# Designing a minibinder against an archaeal KH domain-containing protein

The target is a KH domain-containing protein from Archaea, and the chain shown may be only one domain of it. KH domains are best known for binding single-stranded nucleic acids. The binder is a minibinder of 65 residues. Every structure and every verdict on binding below is computed, not measured at the bench, so whether any of these designs really binds is unknown.

Target sequence: MKAPICEVCLKTDDILCPADEKKLQEGVISELDVKIARLLYKLLGDADIEFKRAVEAGDLIVIMVGEGDVPLTIGKGGKNIKLLMRELGKRIRVIEGREIKGTDDVKKLATDLFYPASIFGVNVVYKPNGGQYYKVLVLQRDKNKLPEKPEVLENILTQITGKDAKITFI

Starting binder sequence: MSEAELEPSSEDDKVLREILADGEKEGVSAEDIIAAFLKALEANPEGYMYVNYKGKQARLELVKQ

A model of the two together, with the target as the first chain:
């Protein structure tokens, strides 16, 4: 299993090595990332999967994994995700993580996150002060297909992309 | 109170980003470039304009909150 903490830290319960502790202090990883990495290691062991990162908004945790790793992370009959929900006390969604280089990547991420609602498009909006945000375009007919409240999805996207995200219904 | 914002089409954002990046190399801030485009757009009653840069064209639209 590949994770944002080293193999020794995956196998321990309470301590991080100095390098991983530095990542935590610098905000490269979160306490949630450490907790989830260790839980996934206990469930999956040496399975060929990657855990990348997790983000949280309200009663939802979104777990980002490597390409093709969603099914094994969920587990047969959802057994892995059910245990994660029990241990974490929140609803869990698992999606493929990706590097965000532009609006195409944001659109792919939002497509996974907003499923079964469809994404019409993603634009960048430029403010007079130099600030920027993503405008995520969703058709009005898809509004009731969103799996979460819009403000939760906006928060999750903002955390993942590092730029404010706003949903606009068209 | 509304504040005007600049929105390129999704496909044309790359052209605007190239303009902003080249401006930074010449010591012109992105904020100043965006403000100049907004000023030009606010003077245009149609609320959009085309800019040509290095053989590429971008459509910029004025958006009000």
């Amino acid at each position: 299993m590949k994770a944002p903490i080293c193999e020794v830290c995956l196998k321990t319960d309470d301590i991080l090595c100095p390098a991983d502790e530095k990542k935590l202090q610098e905000g490269v990883i979160s306490e949630l990332d450490v907790k989830i990495a260790r839980l996934l290691y206990k469930l999956l062991g040496d399975a060929d999967i990657e855990f990348k990162r997790a983000v949280e908004a309200g009663d939802l945790i979104v777990i980002m994994v490597g390409e093709g790793d969603v099914p094994l992370t969920i587990g047969k009959g959802g057994k892995n995700i059910k245990l994660l929900m029990r241990e974490l006390g929140k609803r869990i969604r698992v999606i493929e993580g990706r590097e965000i280089k532009g609006t195409d990547d944001v659109k792919k991420l939002a497509t996974d996150l907003f499923y079964p609602a469809s994404i019409f498009g993603v634009n960048v909006v430029y403010k007079p002060n130099g600030g920027q945000y993503y405008k995520v375009l969703v058709l009005q007919r898809d509004k009731n297909k969103l799996p979460e409240k819009p403000e939760v999805l906006e928060n999750i996207l903002t955390q993942i992309t590092g730029k404010d995200a706003k949903i606009t219904f068209i | 109170m509304s504040e005007a914002e600049l929105e390129p089409s999704s496909e044309d954002d790359k052209v605007l980003r190239e303009i902003l990046a080249d401006g930074e190399k010449e010591g012109v801030s992105a904020e100043d470039i965006i403000a100049a485009f907004l000023k030009a757009l606010e003077a245009n009653p149609e609320g959009y304009m085309y800019v040509n840069y290095k053989g590429k064209q971008a459509r910029l639209e004025l958006v009000k909150q």

The site is mostly one edge of the target's fold. Strand residues Val122 to Lys127 run along it, joined by Gly130, Gln132, Tyr133 and Lys135 from neighboring strands. Pro128 and Asn129 form a loop, and Thr103 and Asp104 sit on a helix. The surface is mixed: valines and a large aromatic ring, Tyr126, lie among lysines, with one acidic residue at the side.

The starting binder lays its first strand along this edge. Binder Glu5 reaches the target's Val125, Lys127 and Tyr133, Leu6 shares a backbone hydrogen bond with Tyr126, and Glu7 forms a salt bridge with Lys135. Two binder helices cover Tyr126, using Asp13, Leu16 and Leu20 from the first and Ile34 from the second.

Each variant below is made from the best design so far and compared with it. An edit is carried forward only if its variant becomes the new best.

## 1. Glu7, Arg17 and Leu38

Does a variant with glutamine in place of Glu7, tyrosine in place of Arg17 and valine in place of Leu38 weaken the interaction between the binder and the target?

Prediction: Yes, it weakens the interaction, so the starting design remains the best design so far. Glu7, on the first strand, hydrogen-bonds to the target's Asn123, touches Val125 and forms a salt bridge with Lys135. Arg17 only grazes Tyr126, and Leu38, on the second helix, rests against Pro128. The variant's own contacts can't be assigned with confidence. Glutamine is close to glutamate in size but carries no charge, so a lost salt bridge is a plausible cause, though three edits share the result.

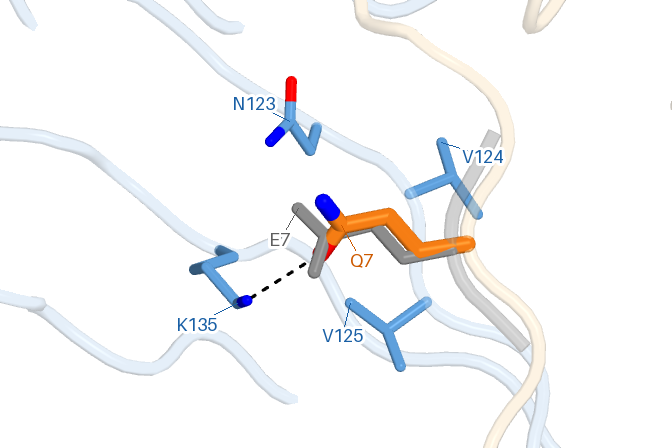
Glutamine in place of Glu7, with the target's Asn123, Val124, Val125 and Lys135; the old side chain is gray, the new one orange and the target's residues blue. Throughout, dashed lines are the polar contacts of just the one model drawn; the text counts only contacts that most of the models share.

## 2. Leu16, Leu20 and Glu31

Might the variant with lysine in place of Leu16, lysine in place of Leu20 and isoleucine in place of Glu31 be expected to bind the target more poorly?

Prediction: Yes, poorer binding is expected, and the starting design is kept. Leu16 and Leu20 sit on the first helix, and both press against the target's Tyr126. Glu31, on the second helix, lies against Asn129 and Gly130. No reliable contacts are available for the new side chains. A likely reason is that two charged lysines replace greasy side chains beside an aromatic ring, but the edit at Glu31 can't be separated from them.

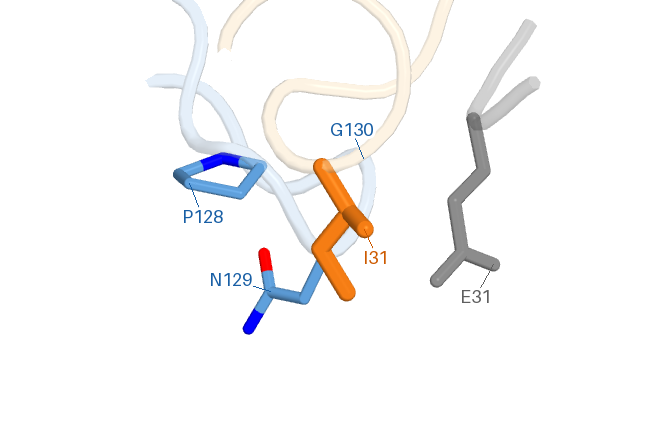
Isoleucine in place of Glu31, laid onto the earlier design's pose, with the target's Pro128, Asn129 and Gly130.

## 3. Ala4, Glu5 and Leu38

Tell me if aspartate in place of Ala4, aspartate in place of Glu5 and methionine in place of Leu38 compromise binding.

Prediction: Yes, predicted binding is compromised, and none of the three edits is carried forward. Glu5 is the busiest of these positions: from the first strand it touches the target's Val125, Lys127 and Tyr133, and hydrogen-bonds to Tyr133. Ala4 and Leu38 both lie near Pro128, Ala4 only lightly. The model doesn't place the variant's contacts with confidence. Aspartate keeps glutamate's charge but is shorter, so it may not reach as far; the trio leaves that unproven.

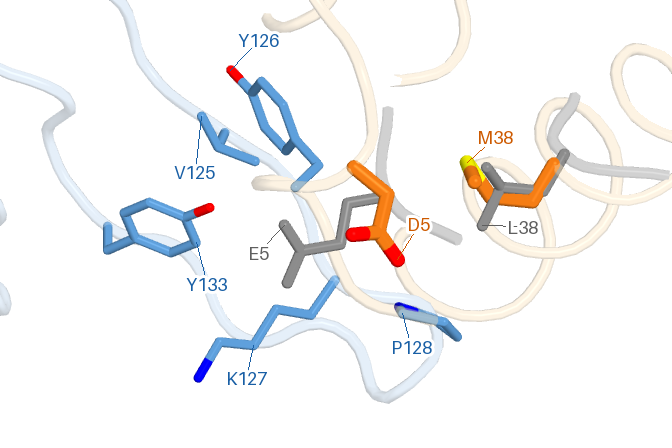
Aspartate in place of Glu5 and methionine in place of Leu38, laid onto the earlier design's pose, with the target's Val125, Tyr126, Lys127, Pro128 and Tyr133.

## 4. Asp13

What's the likely effect of asparagine in place of Asp13?

Prediction: Likely a loss in binding, and the starting design still leads. This is a single edit, so the predicted loss belongs to it alone. Asp13, on the first helix, touches the target's Val124 and Tyr126 and hydrogen-bonds to Tyr126. What asparagine does there is not confidently resolved. The two side chains are nearly the same size, which suggests that the negative charge matters here.

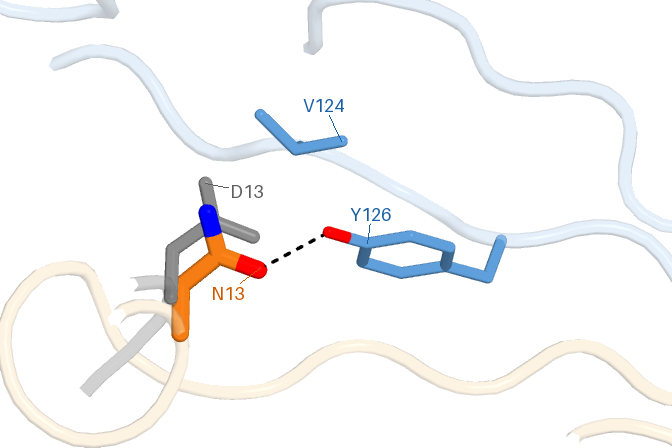
Asparagine in place of Asp13, with the target's Val124 and Tyr126.

## 5. Glu3, Asp13 and Glu31

Does a variant with tyrosine in place of Glu3, methionine in place of Asp13 and lysine in place of Glu31 weaken the interaction between the binder and the target?

Prediction: Yes, the interaction is expected to weaken, and the best design so far is unchanged. Glu3, in the loop before the first strand, sits against the target's Pro128. Asp13 serves Val124 and Tyr126, and Glu31 lies against Asn129 and Gly130. The new contacts are too uncertain to read. Methionine has no charge and is a poor hydrogen-bonding partner, so it probably can't do Asp13's work at Tyr126, but the other two edits may also contribute.

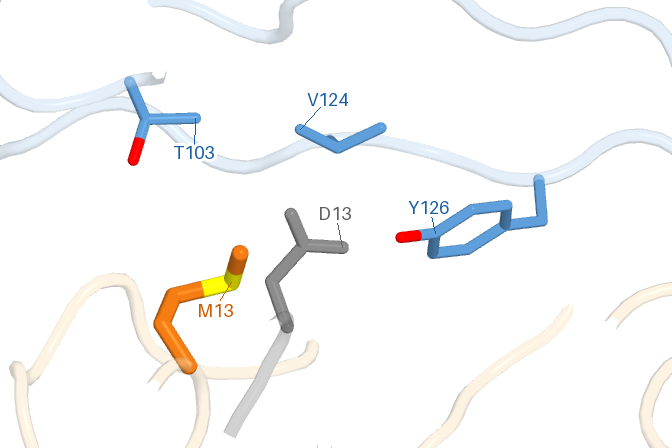
Methionine in place of Asp13, with the target's Thr103, Val124 and Tyr126.

## 6. Glu3, Glu5 and Glu31

Might the variant with histidine in place of Glu3, aspartate in place of Glu5 and arginine in place of Glu31 be expected to bind the target more poorly?

Prediction: Yes, the variant is expected to bind less well, so the starting design holds its place. All three original glutamates touch the target: Glu3 at Pro128, Glu5 at Val125, Lys127 and Tyr133, and Glu31 at Asn129 and Gly130. The replacements have no dependable contacts to compare. The shorter aspartate at position 5 may again fall short, as in variant 3, but here too it comes with company.

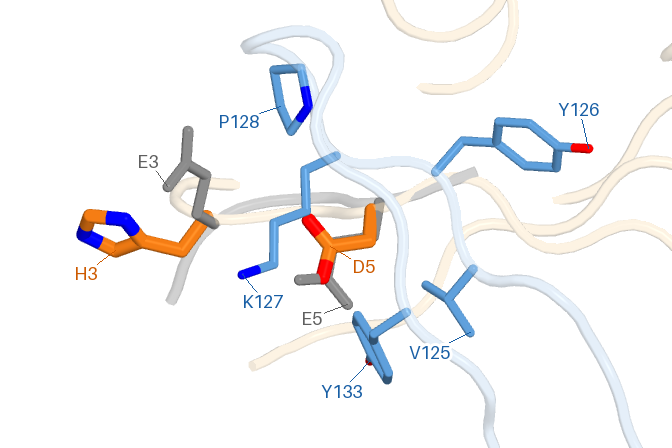
Aspartate in place of Glu5 and histidine in place of Glu3, with the target's Val125, Tyr126, Lys127, Pro128 and Tyr133.

## 7. Asp32

Tell me if serine in place of Asp32 compromises binding.

Prediction: No, predicted binding is about the same. With no gain to show, the edit is not carried forward. Asp32 is on the second helix and has no steady contact with the target, and neither does the serine that replaces it. A position that doesn't touch the target can plausibly lose its charge at little cost to the interface.

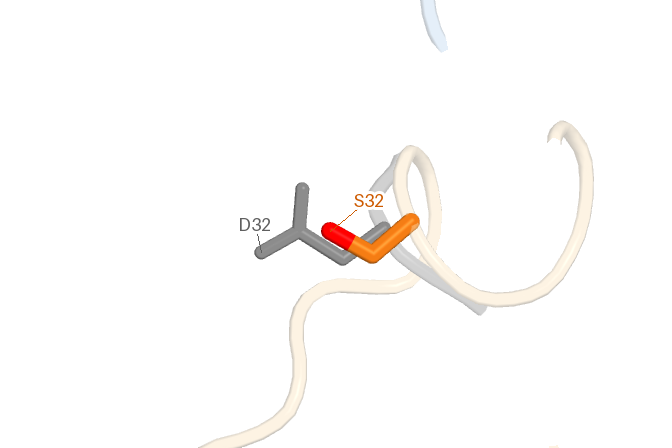
Serine in place of Asp32, with no target residue close enough to be drawn.

## 8. Glu3, Leu6 and Leu16

What's the likely effect of leucine in place of Glu3, valine in place of Leu6 and serine in place of Leu16?

Prediction: Likely a loss in binding, and the starting design stays in front. Leu6 is in the middle of the first strand, where its backbone hydrogen-bonds with the backbone of the target's Tyr126. Leu16 covers Tyr126 from the first helix, and Glu3 sits by Pro128. The variant's contacts remain unclear. Serine is small and polar, so it probably covers the aromatic ring less well than leucine, but the loss can't be pinned on any one edit.

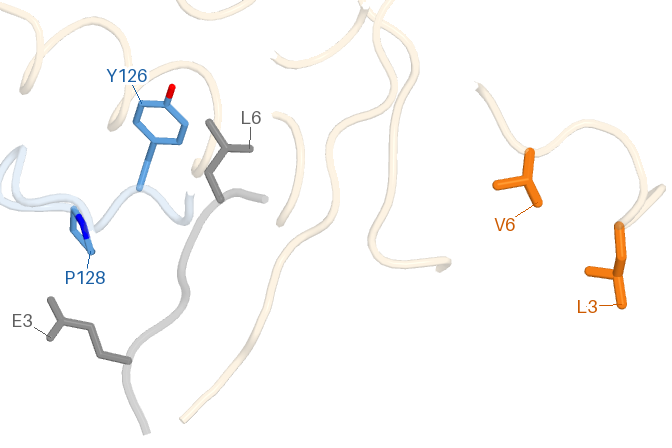
Valine in place of Leu6 and leucine in place of Glu3, laid onto the earlier design's pose, with the target's Tyr126 and Pro128.

## 9. Leu20

Does isoleucine in place of Leu20 weaken the interaction between the binder and the target?

Prediction: No, the interaction is essentially unaffected, and Leu20 stays in the best design so far. Leu20 rests against the target's Tyr126 from the first helix. The isoleucine's contacts aren't confidently placed, but it is the same size as leucine and just as greasy, which may be why the exchange is tolerated.

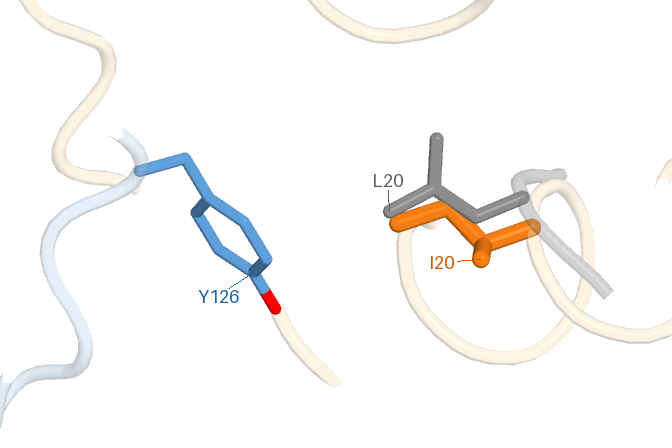
Isoleucine in place of Leu20, with the target's Tyr126.

## 10. Pro8, Leu41 and Asn44

Might the variant with alanine in place of Pro8, isoleucine in place of Leu41 and lysine in place of Asn44 be expected to bind the target more poorly?

Prediction: No; it should bind far better, and it becomes the best design so far, with all three edits carried forward. Pro8, at the end of the first strand, touches the target's Tyr126. Alanine there instead makes a backbone hydrogen bond with Val124. Nearby, binder Ser10 now hydrogen-bonds to Asp104 and pairs backbone to backbone with Val122, while Glu11 comes close to Asp104, a contact between like charges. Positions 41 and 44 have no steady contact before or after. Proline's ring limits backbone hydrogen bonding, so the edit at position 8 is the likeliest source, though the trio doesn't prove it.

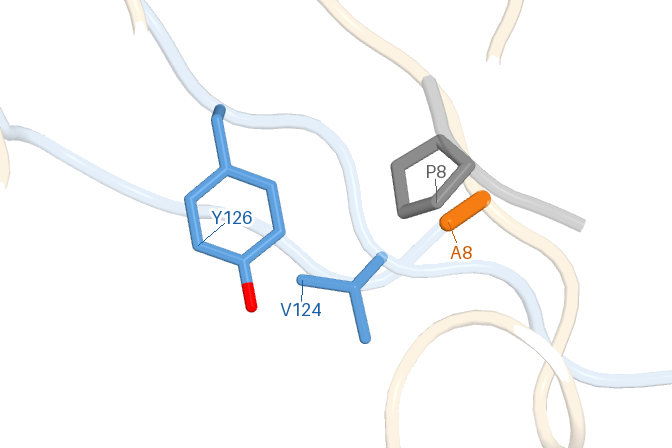
Alanine in place of Pro8, with the target's Val124 and Tyr126.

## 11. Ser9

Tell me if asparagine in place of Ser9 compromises binding.

Prediction: No, binding is expected to hold at about the same level, and Ser9 is kept. This loop residue only brushes the target's Val122 and Asn123, and asparagine does the same. Its neighbor Ser10 loses hydrogen bonds to Thr103 and Asp104, yet the prediction hardly moves. Those two bonds may therefore count for little.

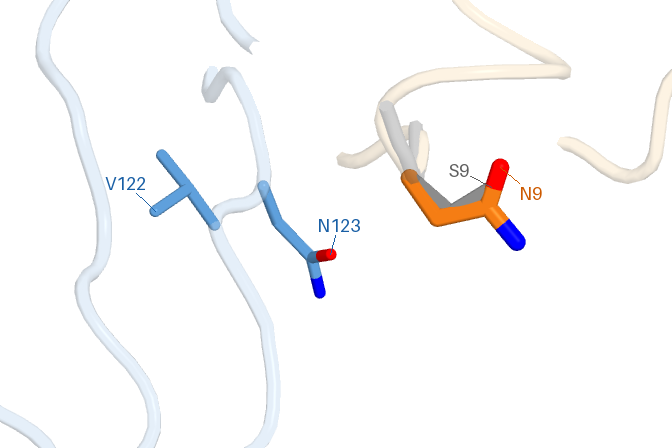
Asparagine in place of Ser9, with the target's Val122 and Asn123.

## 12. Ala8, Asp32 and Glu42

What's the likely effect of proline in place of Ala8, serine in place of Asp32 and lysine in place of Glu42?

Prediction: Likely a large loss in binding, so variant 10 remains the best design so far. Proline at position 8 is what the starting design had. It touches the target's Tyr126 again, but the backbone hydrogen bond with Val124 disappears, and so do Ser10's bonds to Thr103, Asp104 and Val122. Positions 32 and 42 have no steady contact either way, and the edit at Asp32 made little difference alone in the starting design. Proline's restricted backbone is again the likeliest reason, though Glu42 is never tested alone.

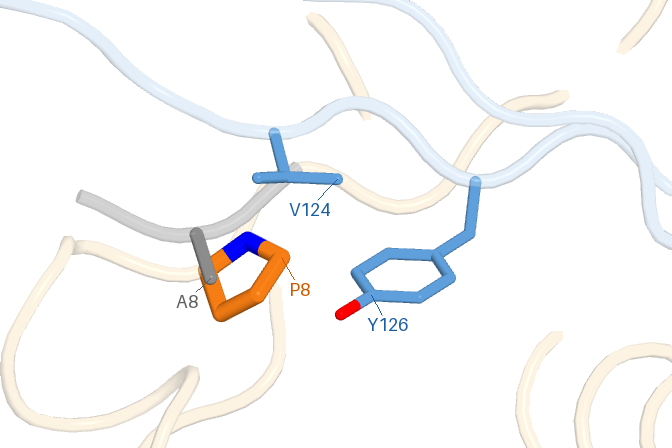
Proline in place of Ala8, with the target's Val124 and Tyr126.

## 13. Ala35

Does serine in place of Ala35 weaken the interaction between the binder and the target?

Prediction: No, the interaction should be about as strong as before, and the alanine stays. Ala35 is on the second helix without a steady contact to the target, and serine has none either. Binder Glu31 gives up its contact with Gly130, with no visible cost. Both residues are small, so a mild effect is unsurprising.

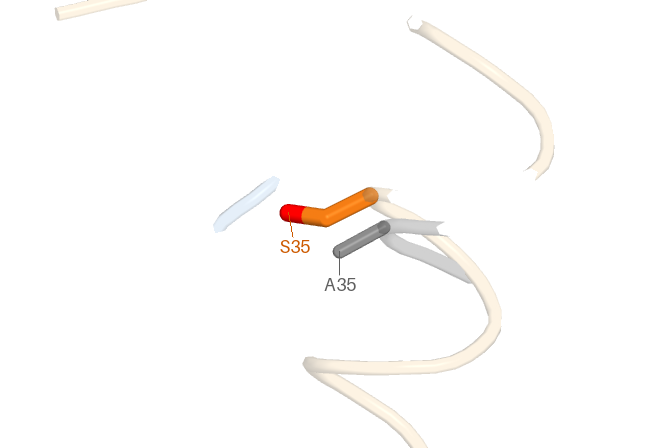
Serine in place of Ala35, with no target residue close enough to be drawn.

## 14. Ala30

Might the variant with isoleucine in place of Ala30 be expected to bind the target more poorly?

Prediction: No; it should bind better, and isoleucine at position 30 is carried forward. Ala30, at the start of the second helix, has no steady contact. Isoleucine just reaches the target's Gly130. Elsewhere, binder Glu3 settles against Pro128 while Val63 loses touch with Val125. A larger greasy side chain can bury more surface, which may help, but the contact seen here is slight and doesn't fully explain the gain.

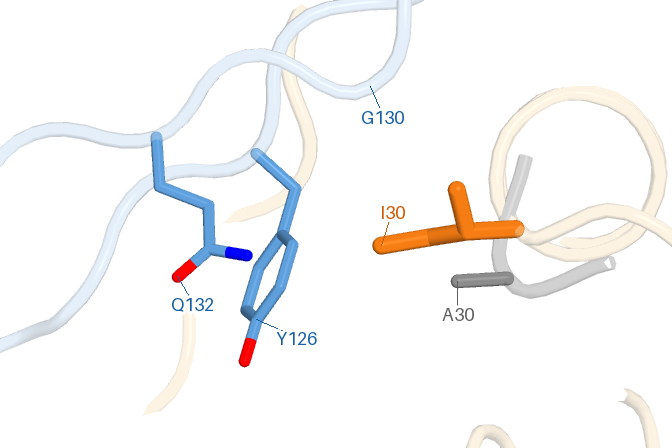
Isoleucine in place of Ala30, with the target's Tyr126, Gly130 and Gln132.

## 15. Ala4, Ser9 and Leu20

Tell me if valine in place of Ala4, asparagine in place of Ser9 and isoleucine in place of Leu20 compromise binding.

Prediction: They don't; together they are expected to strengthen it. This variant is the new best design so far, and all three edits are kept. Position 4 still grazes the target's Pro128, position 9 still brushes Val122 and Asn123, and position 20 still covers Tyr126. The contacts therefore don't explain the gain. The edits at Ser9 and Leu20 each changed little when tried alone in earlier designs, while valine at position 4 is never isolated, so its share stays open.

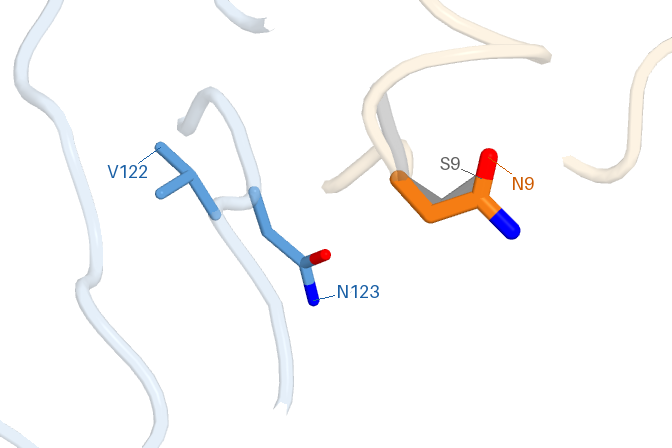
Asparagine in place of Ser9, with the target's Val122 and Asn123.

## 16. Glu3, Ser10 and Leu38

What's the likely effect of aspartate in place of Glu3, alanine in place of Ser10 and glutamine in place of Leu38?

Prediction: Likely a large loss in binding, and variant 15 stays the best design so far. Ser10, at the start of the first helix, pairs backbone to backbone with the target's Val122. With alanine that bond is gone, and the residue lies against Thr103 instead. Aspartate at position 3 loses a light touch on Pro128, while glutamine at position 38 keeps one. The lost backbone bond is the clearest change and may matter most, but the three edits arrive together.

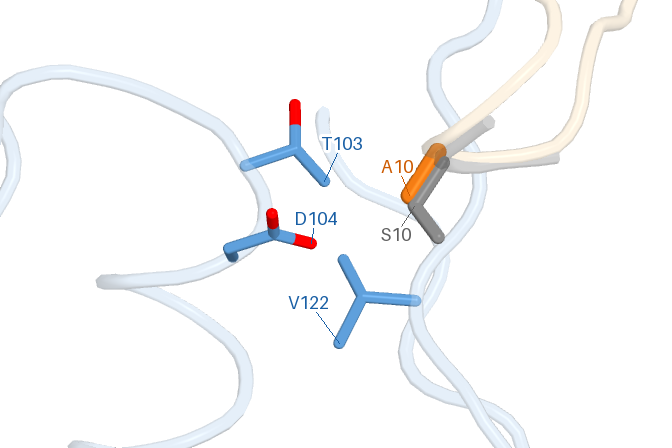
Alanine in place of Ser10, with the target's Thr103, Asp104 and Val122.

## 17. Ala8, Asn9 and Ile34

Does a variant with methionine in place of Ala8, valine in place of Asn9 and tyrosine in place of Ile34 weaken the interaction between the binder and the target?

Prediction: Yes, it is expected to weaken the interaction greatly, and nothing is carried forward. Ala8 holds the backbone bond with the target's Val124, Asn9 skims Val122 and Asn123, and Ile34 covers Tyr126 from the second helix. None of the replacements can be placed reliably. Methionine and tyrosine are both much bulkier than what they replace, so crowding is a reasonable guess, with no way to divide the blame.

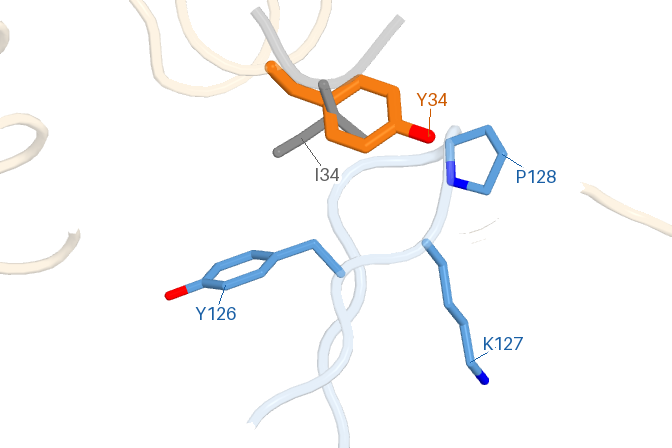
Tyrosine in place of Ile34, with the target's Tyr126, Lys127 and Pro128.

## 18. Asp13, Leu16 and Ile30

Might the variant with glutamate in place of Asp13, methionine in place of Leu16 and alanine in place of Ile30 be expected to bind the target more poorly?

Prediction: Yes, poorer binding is expected, and variant 15 still leads. Glutamate at position 13 touches the target's Thr103 and Val124 but loses the hydrogen bond to Tyr126. Methionine at 16 still covers Tyr126, whereas alanine at 30 falls back from that ring to a faint touch on Gly130. New contacts appear, including a hydrogen bond from binder Arg17 to the backbone of Lys101, but they don't make up the difference. Glutamate keeps the charge but is longer, so size as well as charge may matter at position 13.

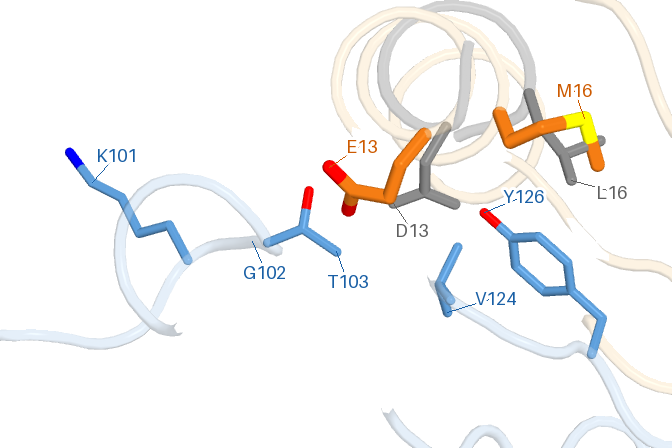
Glutamate in place of Asp13 and methionine in place of Leu16, with the target's Lys101, Gly102, Thr103, Val124 and Tyr126.

## 19. Ile34

Tell me if leucine in place of Ile34 compromises binding.

Prediction: Yes, binding is predicted to suffer, and Ile34 is kept. Leucine still lies against the target's Tyr126, but binder Ile30 shifts off that ring and onto Gly130. The two side chains are equal in size and differ only in where they branch, so shape may be what counts at this spot.

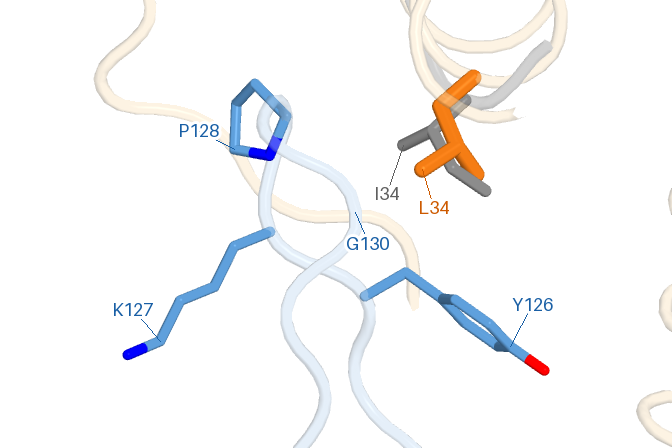
Leucine in place of Ile34, with the target's Tyr126, Lys127, Pro128 and Gly130.

## The final design

The overall best is variant 15, predicted to bind far better than the starting design. It differs from the start by valine at position 4, alanine at 8, asparagine at 9, isoleucine at 20, 30 and 41, and lysine at 44.

Final binder sequence: MSEVELEANSEDDKVLREIIADGEKEGVSIEDIIAAFLKAIEAKPEGYMYVNYKGKQARLELVKQ

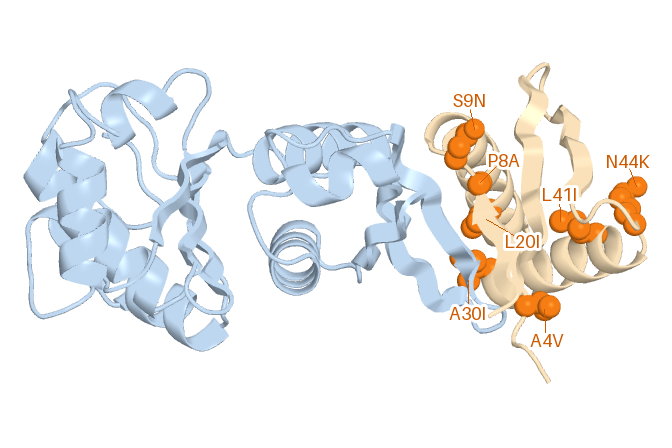
The whole final complex, with the target pale blue, the binder pale orange and the side chains that differ from the start shown as orange spheres.

## What this target wants from a binder

The predictions favor a first strand that pairs closely with the target's edge. Leu6, Ala8 and Ser10 all make backbone hydrogen bonds there, to Tyr126, Val124 and Val122. Position 8 wants a small residue that isn't proline: both variants that replace the alanine, with proline or methionine, are predicted to be far worse, though always with other edits alongside.

On the same strand, acidic side chains suit the target's lysines. Glu7 pairs with Lys135, and Glu5 reaches Lys127 and Tyr133. Shortening Glu5 or neutralizing Glu7 appears only in losing groups, so keeping both is the cautious choice.

Tyr126 is the center of the site. It wants greasy cover from positions 16, 20, 30 and 34. Leucine and isoleucine both serve at 20, isoleucine beats alanine at 30, and isoleucine beats leucine at 34. Lysine or serine at 16 is best avoided, on grouped evidence. Beside this cover, Asp13 should stay: asparagine alone is predicted to cost binding, and neither methionine nor glutamate does well in company.

At the rim, Glu31 lies by Asn129, and isoleucine, lysine and arginine there all appear in losing groups. Lys14 forms a salt bridge with Asp104 and was never varied, while Glu11 sits close to that same acidic residue, a spot where another negative charge is unlikely to help. Positions that don't touch the target, such as 32 and 35, tolerate small changes but offer little to gain.